A minibinder for a red algal SKP1-like protein

The target is an SKP1-like protein from Rhodophyta: MADVPPSQQSNIMLKLKSKDGETFEVEKAVATQINFVKGMLEDVDEVDGMEIPMGEVEASILAKVVEFCKFRHQQELNQTSPDEVDRWEKAFVQVEKPTLFQLILAANFLDVQSLLDLTCKTVADMIKGKTPEQIRAEFDIENDFTPEQLAEVRRDNAWCSDDR

The starting binder has this sequence: DDEEEEERFKEYAKEQLRDFAEKFAAKTSGSNGGSDPNFIKTLIKAFADAIDEVDEDDVEPYVEAIESLIQAFFLYLERLQ

The two are predicted to dock like this:
Amino acid sequence: MADVPPSQQSNIMLKLKSKDGETFEVEKAVATQINFVKGMLEDVDEVDGMEIPMGEVEASILAKVVEFCKFRHQQELNQTSPDEVDRWEKAFVQVEKPTLFQLILAANFLDVQSLLDLTCKTVADMIKGKTPEQIRAEFDIENDFTPEQLAEVRRDNAWCSDDR
Amino acid sequence: DDEEEEERFKEYAKEQLRDFAEKFAAKTSGSNGGSDPNFIKTLIKAFADAIDEVDEDDVEPYVEAIESLIQAFFLYLERLQ
Repeated sequence: MADVPPSQQSNIMLKLKSKDGETFEVEKAVATQINFVKGMLEDVDEVDGMEIPMGEVEASILAKVVEFCKFRHQQELNQTSPDEVDRWEKAFVQVEKPTLFQLILAANFLDVQSLLDLTCKTVADMIKGKTPEQIRAEFDIENDFTPEQLAEVRRDNAWCSDDR
Repeated sequence: DDEEEEERFKEYAKEQLRDFAEKFAAKTSGSNGGSDPNFIKTLIKAFADAIDEVDEDDVEPYVEAIESLIQAFFLYLERLQ
């Protein structure tokens, strides 16, 4: 009675390999939330146990991406309420700023649009009410732009400072 | 009237932000896939939506903050090279 038979449709498992060599074993249903992975599987007949290098994504960030994709998969299966999704997503992005930017880069590279949308909105909300000086200080923008680089940036941004 | 001018000002700010972002995307397109237009477009859309939510008096400081953030992020991307 307490024994649950093993699933005869064993989950196909993929091995997602980070930039620093760590491997994450992930169910195919979860991994294909990542369009980079989904695209790589389209031309492959046998995928079980396949190792997929995840490019420039480090293990700590890949772990977060996998966590997000697992939630999205469970959300779809369980039809998780919008309120619960909102609470989970808010907790998920309670990370340090460098991690948030790394998630944006990873979401873009791996083509996980829902993660990209979430992280970009988080950044937009985070900077409301902050001055440019505060932003520069928080993100460690160094004064090591060359004068030519600064001039180019100022030329491109002149529309904000037009006082005529 | 004031409401129509506010709407035009916000739309102008959004348009300039999109132009700004396209220029940065073009300058970074030669590195790797991390600077492609979809990332910049998604980020700019989030900022543009936020502009609609700020009071008119706060639009210019918010746009300046966006520019500072994009510059910081651009510099961060260069350090990853």

All structures and binding outcomes here are computed, and none has been measured.

The first mutant is F47S, in the binder's second helix, where the phenylalanine lies against target V123, A124 and I127. The predicted effect on binding, judged against the starting design, is an improvement. Serine only grazes A124, while binder F39 gains contact with target C120 and binder Y12 hydrogen-bonds to the backbone of target W159. The large ring may have kept the binder from settling. F47S becomes the baseline.

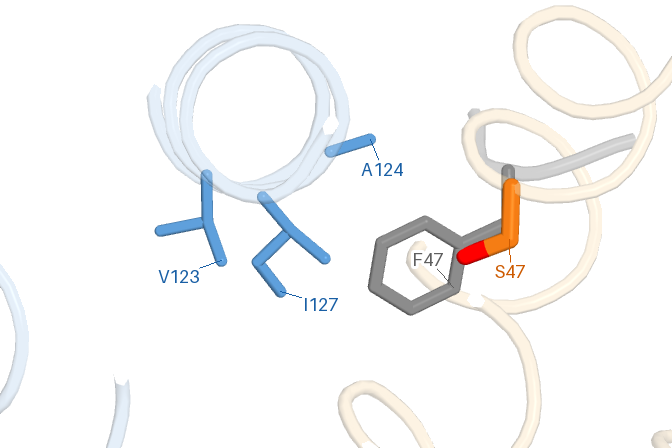
F47S beside target V123, A124 and I127, with the old side chain gray, the new one orange and target residues blue. Dashes in these pictures mark polar contacts in a single prediction; a bond that most other predictions lack is treated as absent in the text.

A50E+S68Y changes a second-helix alanine lightly touching target A124 and K128, and a third-helix serine lightly touching target P132 and R136. The mutant is predicted to perform worse than the baseline and is dropped. The tyrosine packs against target R136 and I141. The glutamate forms a salt bridge with K128 but also approaches target D125, so repulsion may contribute, though this pair cannot separate the two mutations.

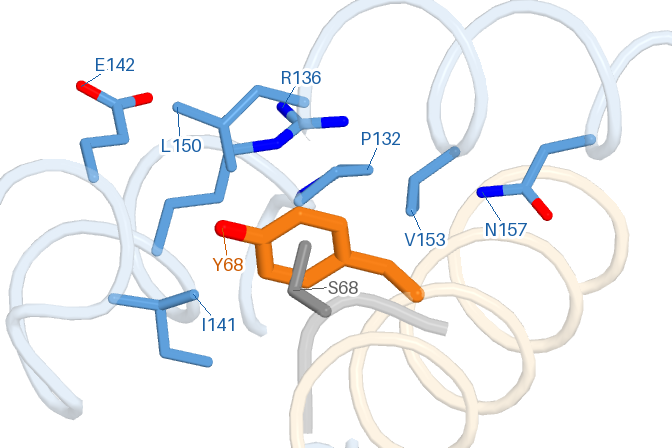
S68Y with target P132, R136, I141 and nearby residues.

Q71P replaces a third-helix glutamine that rests on target F145. With it in place, predicted binding falls sharply. The binder shifts, the proline meets target L150 and V153, and binder Y12 and Q16 lose target W159. Proline lacks the backbone hydrogen that a helix needs, so it probably distorts this one.

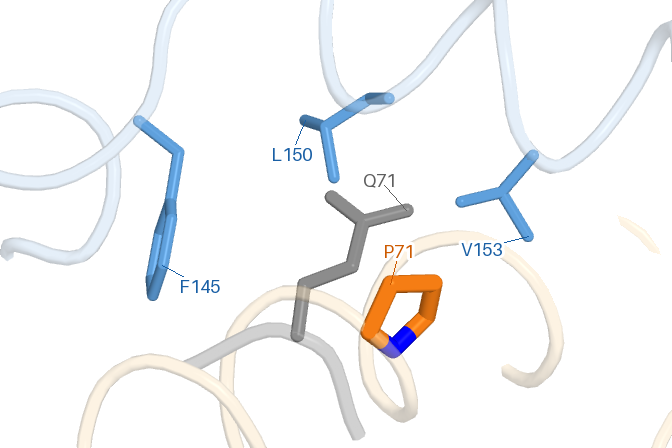
Q71P with target F145, L150 and V153.

A65N alters a third-helix alanine in slight contact with target I127, K130, P132 and I135. Modelled binding is likely equal to that of the baseline, which stays. Asparagine packs more closely and hydrogen-bonds to the K130 backbone, but the binder's Y12 bond and Q71 contact with target F145 disappear. Gains and losses may cancel.

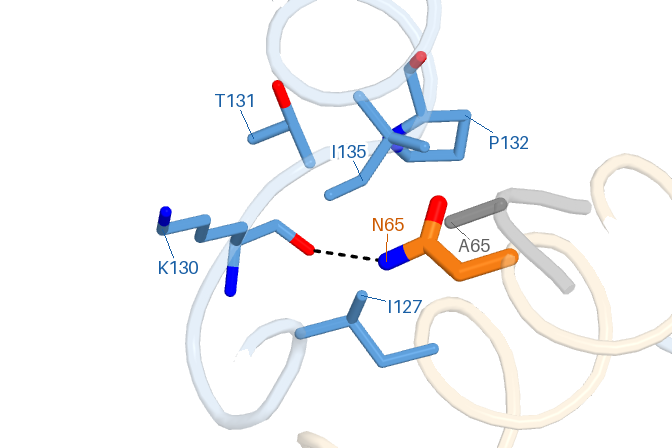
A65N with target I127, K130, T131, P132 and I135.

E60Q+A72S changes two third-helix residues, which lie against target W159 and I141 respectively. The mutant shows essentially unchanged predicted binding and is not kept. Serine retains I141, while glutamine only brushes target R164. The binder shifts, giving up several W159 contacts and gaining others along its third helix, which may compensate.

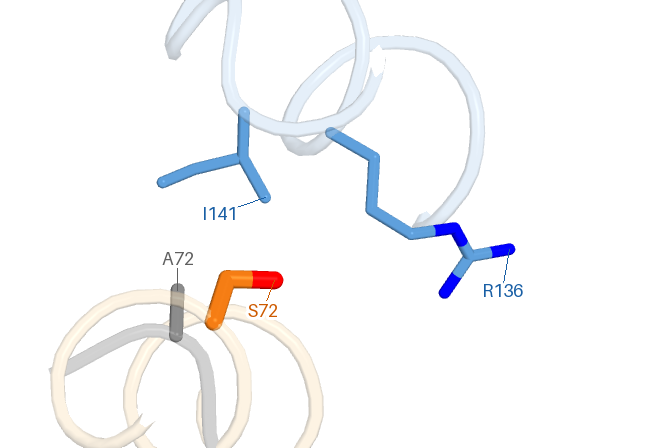
A72S with target R136 and I141, the old binder overlaid on the new pose.

L69P+F73Y alters the third helix where leucine contacts target V123 and F139, and phenylalanine contacts target F101, L105 and N108. The pair is predicted to bind far more loosely than the baseline. No reliable placement of the binder emerges. A mid-helix proline is a plausible cause, although a hydroxyl on this largely nonpolar surface could also be costly.

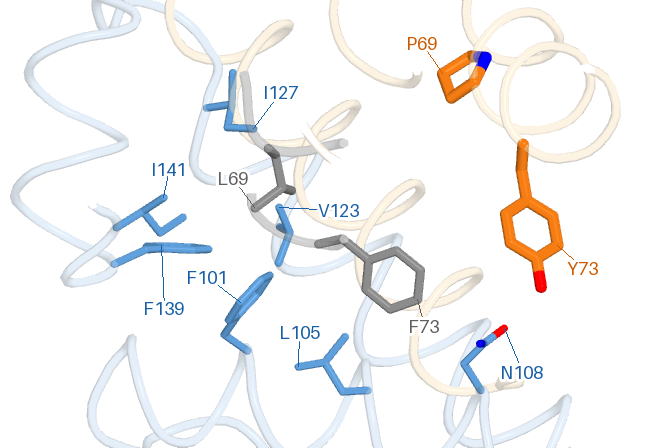
L69P+F73Y overlaid on the baseline pose, near target F101, L105, V123 and F139.

F9E+Q71N combines a first-helix position that has no lasting target contact with the glutamine on target F145. The predicted effect on binding is a large reduction. The complex cannot be modelled with confidence, so contacts offer no explanation. Losing the phenylalanine might weaken the binder's own fold, and asparagine suits a helix less well than glutamine.

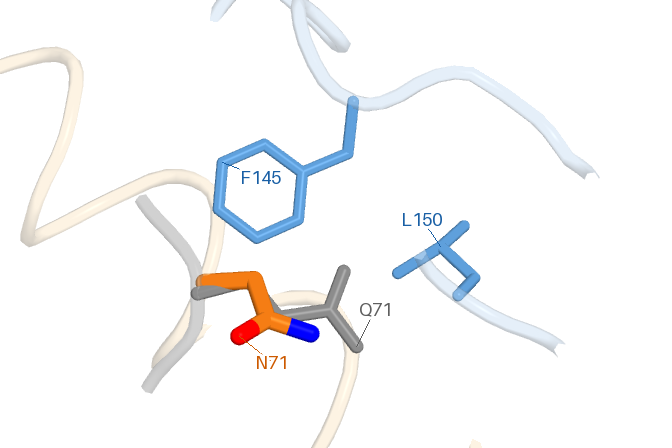
Q71N overlaid on the baseline pose, near target F145 and L150.

F9M+T42S changes the same phenylalanine and a second-helix threonine that hydrogen-bonds to target Q113 and packs against L116 and C120. In the prediction, this mutant performs far worse than the baseline. Methionine makes no lasting contact. Serine bonds to target D117 instead and loses L116, and the binder shifts, with its Y12 and Q16 leaving target W159. The threonine's methyl group may matter, but so may binder F9, now replaced in two heavily penalized mutants.

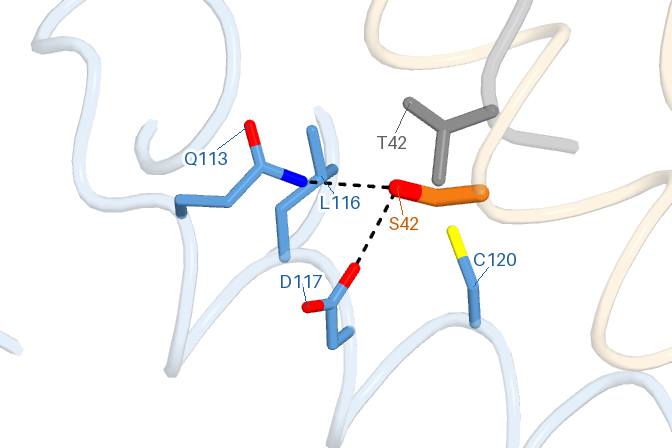
T42S with target Q113, L116, D117 and C120.

Q16F+L43F replaces a first-helix glutamine on target W159 and a second-helix leucine on target C120. With both in place, predicted binding falls. Each ring keeps the old partner, and F43 also reaches target V123, but the binder's Y12 bond and its Q71 contact with target F145 are lost. The added bulk may disturb the fit, though neither mutation is tested alone.

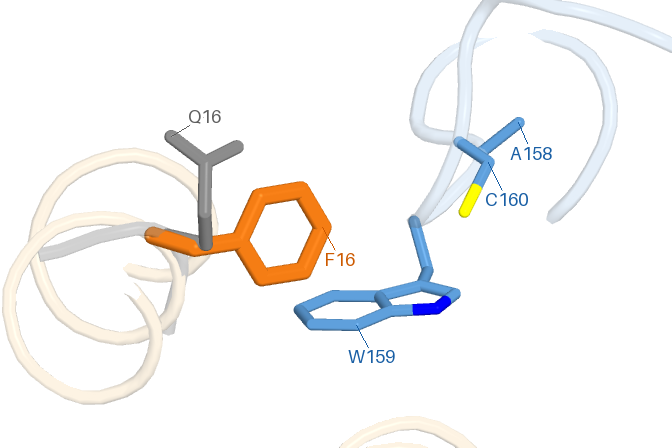
Q16F with target A158, W159 and C160, the old binder overlaid on the new pose.

E64R+F73Y changes a third-helix glutamate that grazes target P132 and R154, along with the phenylalanine on target F101, L105 and N108. Computed binding is likely worse than the baseline's. Arginine only skims P132, and tyrosine sits loosely against F101, I104 and L105. The hydroxyl may suit that nonpolar patch poorly, and the charge reversal near R154 could add to the cost.

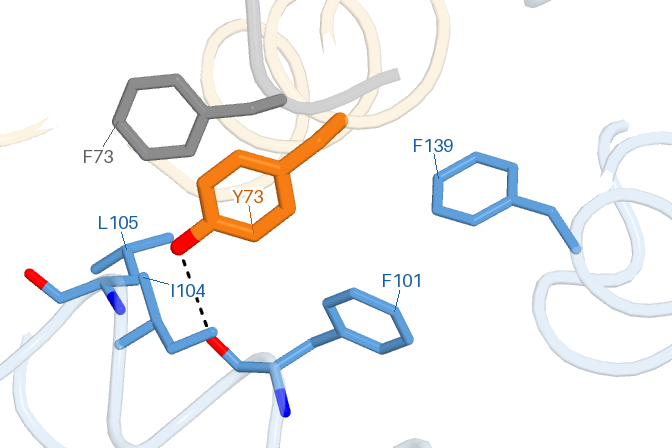
F73Y with target F101, I104, L105 and F139, the old binder overlaid on the new pose.

N38G+A46K alters the second helix, where the asparagine makes a backbone hydrogen bond with target N108 and the alanine lightly touches target C120, K121 and A124. The mutant shows greatly reduced predicted binding. Glycine loses the bond, lysine presses against target D117, C120 and K121, and the binder shifts, breaking the bond from its T42 to target Q113. Either a more flexible backbone or a long side chain in a close space could unseat this helix.

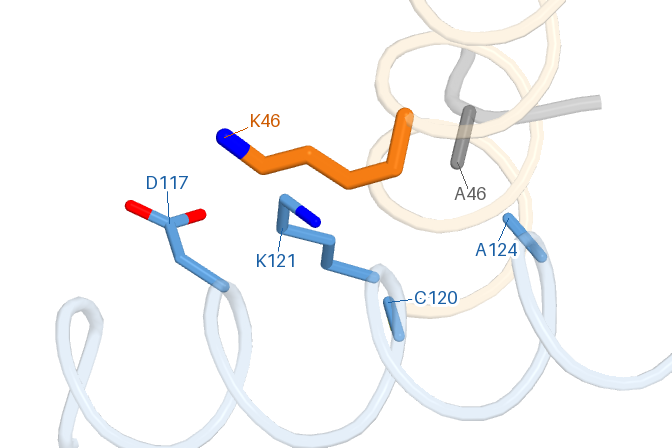
A46K with target D117, C120, K121 and A124.

L80M, near the end of the third helix, replaces a leucine that just reaches target E56. Its predicted binding is probably indistinguishable from the baseline's, and it is set aside. Methionine brushes E56 and target L105, as might be expected of a conservative exchange at the rim of an interface.

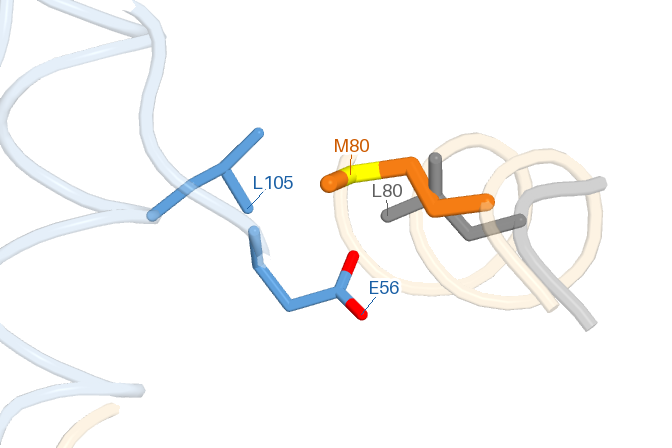
L80M with target E56 and L105, the old binder overlaid on the new pose.

A65D+L80H revisits the alanine near target I127, K130, P132 and I135, and the leucine near target E56. The effect on computed binding is a large reduction. Aspartate packs against P132 and forms a salt bridge with target R136, while histidine has no lasting partner. Since asparagine was tolerated at binder position 65, a charge beside nonpolar residues may cost more than the bridge returns, but L80H could share the blame.

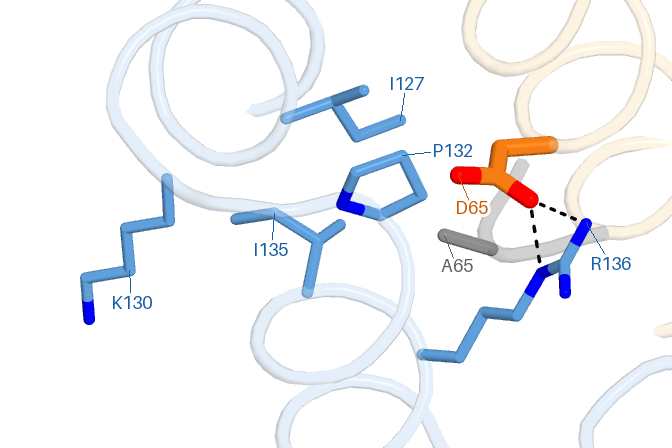
A65D with target I127, K130, P132, I135 and R136.

S68Y+L80M pairs two earlier mutations, at the serine near target P132 and R136 and the leucine near target E56. The mutant is predicted to outperform the baseline. Tyrosine spreads over target R136, I141 and V153, while methionine still only grazes E56. The binder shifts, its E64, F73 and L75 gaining target P132, I104 and V153 respectively. Because L80M alone was neutral, the ring probably supplies the gain by filling space that serine left open, which also points to A50E as the earlier liability. The binder's Y12 bond to target W159 is lost, so it appears dispensable. Both mutations join F47S in the baseline.

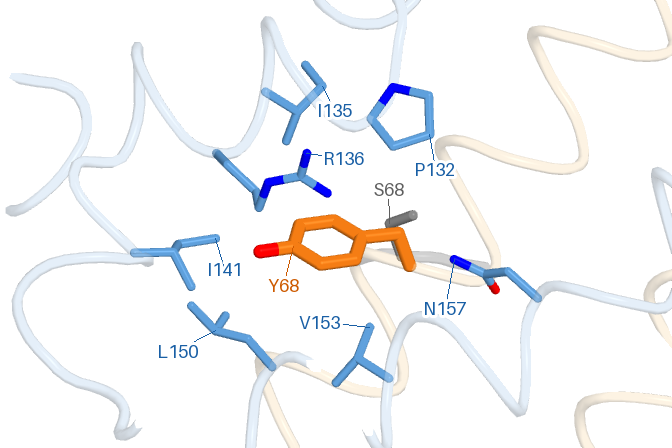
S68Y with target R136, I141, V153 and nearby residues, the old binder overlaid on the new pose.

K27M changes a first-helix lysine with no persistent target contact. With it in place, predicted binding stays level, and the baseline is retained. Methionine reaches target V153, but the binder moves and its E64, L75 and Y76 each lose a contact, perhaps offsetting the gain.

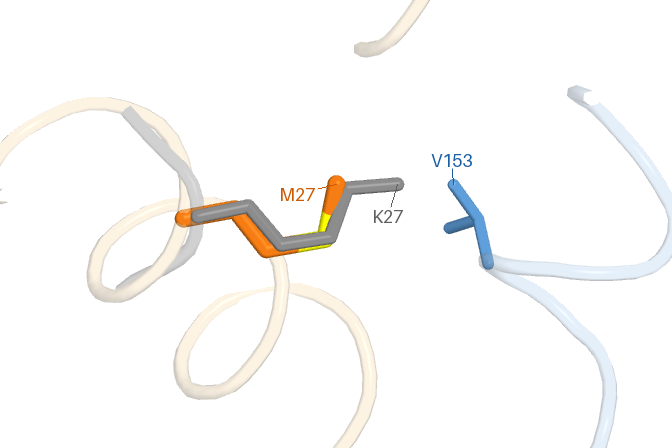
K27M with target V153, the old binder overlaid on the new pose.

A65L replaces the alanine that now rests on target P132. Predicted binding is likely far worse than the baseline's. Leucine contacts target T131, P132 and I135, while binder E64 loses P132 and binder R79 loses target F145. It may wedge the helix away. Asparagine, similar in size, was tolerated on the previous baseline, possibly because its flat amide could bond to the target backbone.

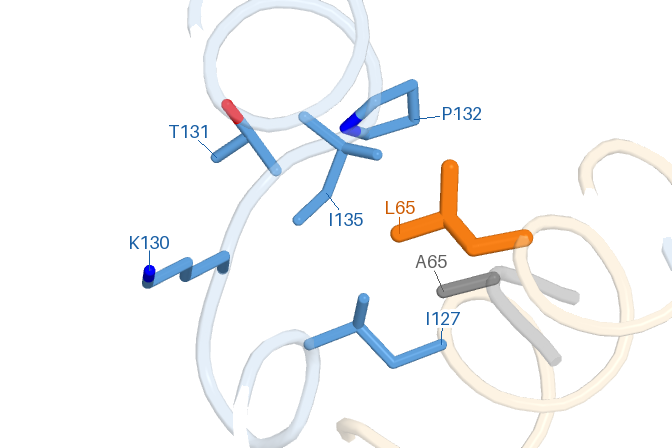
A65L with target I127, K130, T131, P132 and I135.

V63K alters a third-helix valine that touched target W159 and C160 in the starting design but has no stable contact in the baseline. The mutant shows much weaker predicted binding and yields no dependable pose. Contacts do not explain this, though a charged side chain might disrupt packing within the binder.

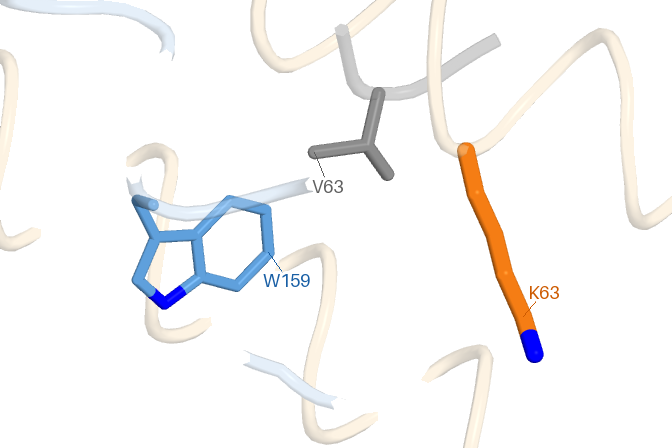
V63K overlaid on the baseline pose, near target W159.

E53S+F73L changes a second-helix glutamate that forms a salt bridge with target K128 but lies close to target D125, and the phenylalanine now on target F101 and I104. The pair is predicted to bind more tightly than the baseline. Serine hydrogen-bonds to K128 without the like-charge encounter, and leucine contacts F101, I104 and L105. Relief of repulsion and a better nonpolar fit are both plausible, and the credit cannot be divided. Both mutations are kept.

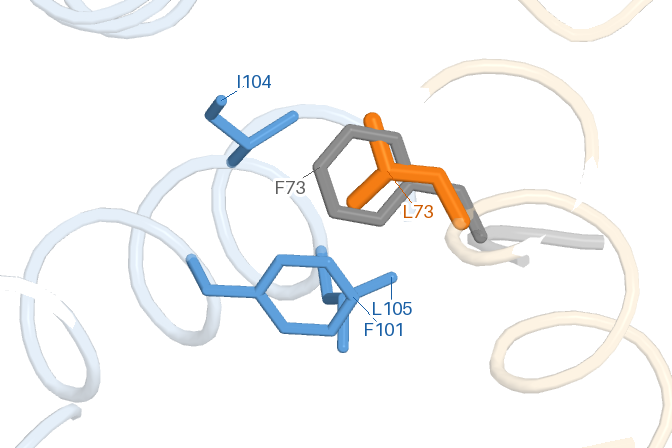
F73L with target F101, I104 and L105.

The best design is therefore F47S+E53S+S68Y+F73L+L80M, with a confidently modelled interface and predicted binding far better than at the start.

Its sequence is: DDEEEEERFKEYAKEQLRDFAEKFAAKTSGSNGGSDPNFIKTLIKASADAIDSVDEDDVEPYVEAIEYLIQALFLYLERMQ

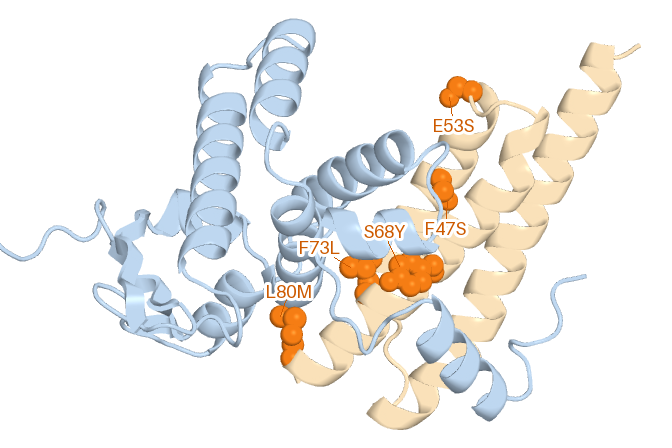
The final complex, with the target pale blue, the binder pale orange and the side chains that differ from the start as orange spheres.

The predictions favor a binder whose unbroken third helix covers the target's nonpolar surface. Binder I66 and L69 meet target I127, while L73, Y76 and L77 cover the patch around target F101 and L105. An aromatic side chain at binder position 68 fills the space by target R136 and I141, with its tyrosine also bonding to the F145 backbone in the final model. Binder R79 pairs with target E142 and D144, and the first helix rests against target W159.

Along the second helix, the predictions favor keeping binder N38 and F39 against target N108, T42 bonded to target Q113, and L43 and A46 on target C120. Binder position 47 does better with serine than with phenylalanine. Near target D125 and K128, a neutral hydrogen-bonding residue appears preferable to an acid, although that evidence comes from paired mutations.

The predictions argue against proline in the third helix, leucine at binder position 65 and lysine at 63. Less certainly, they disfavor aspartate at 65, tyrosine at 73 and replacement of binder F9. Added contacts and salt bridges do not reliably improve predicted binding, and residues that scarcely touch the target can still matter.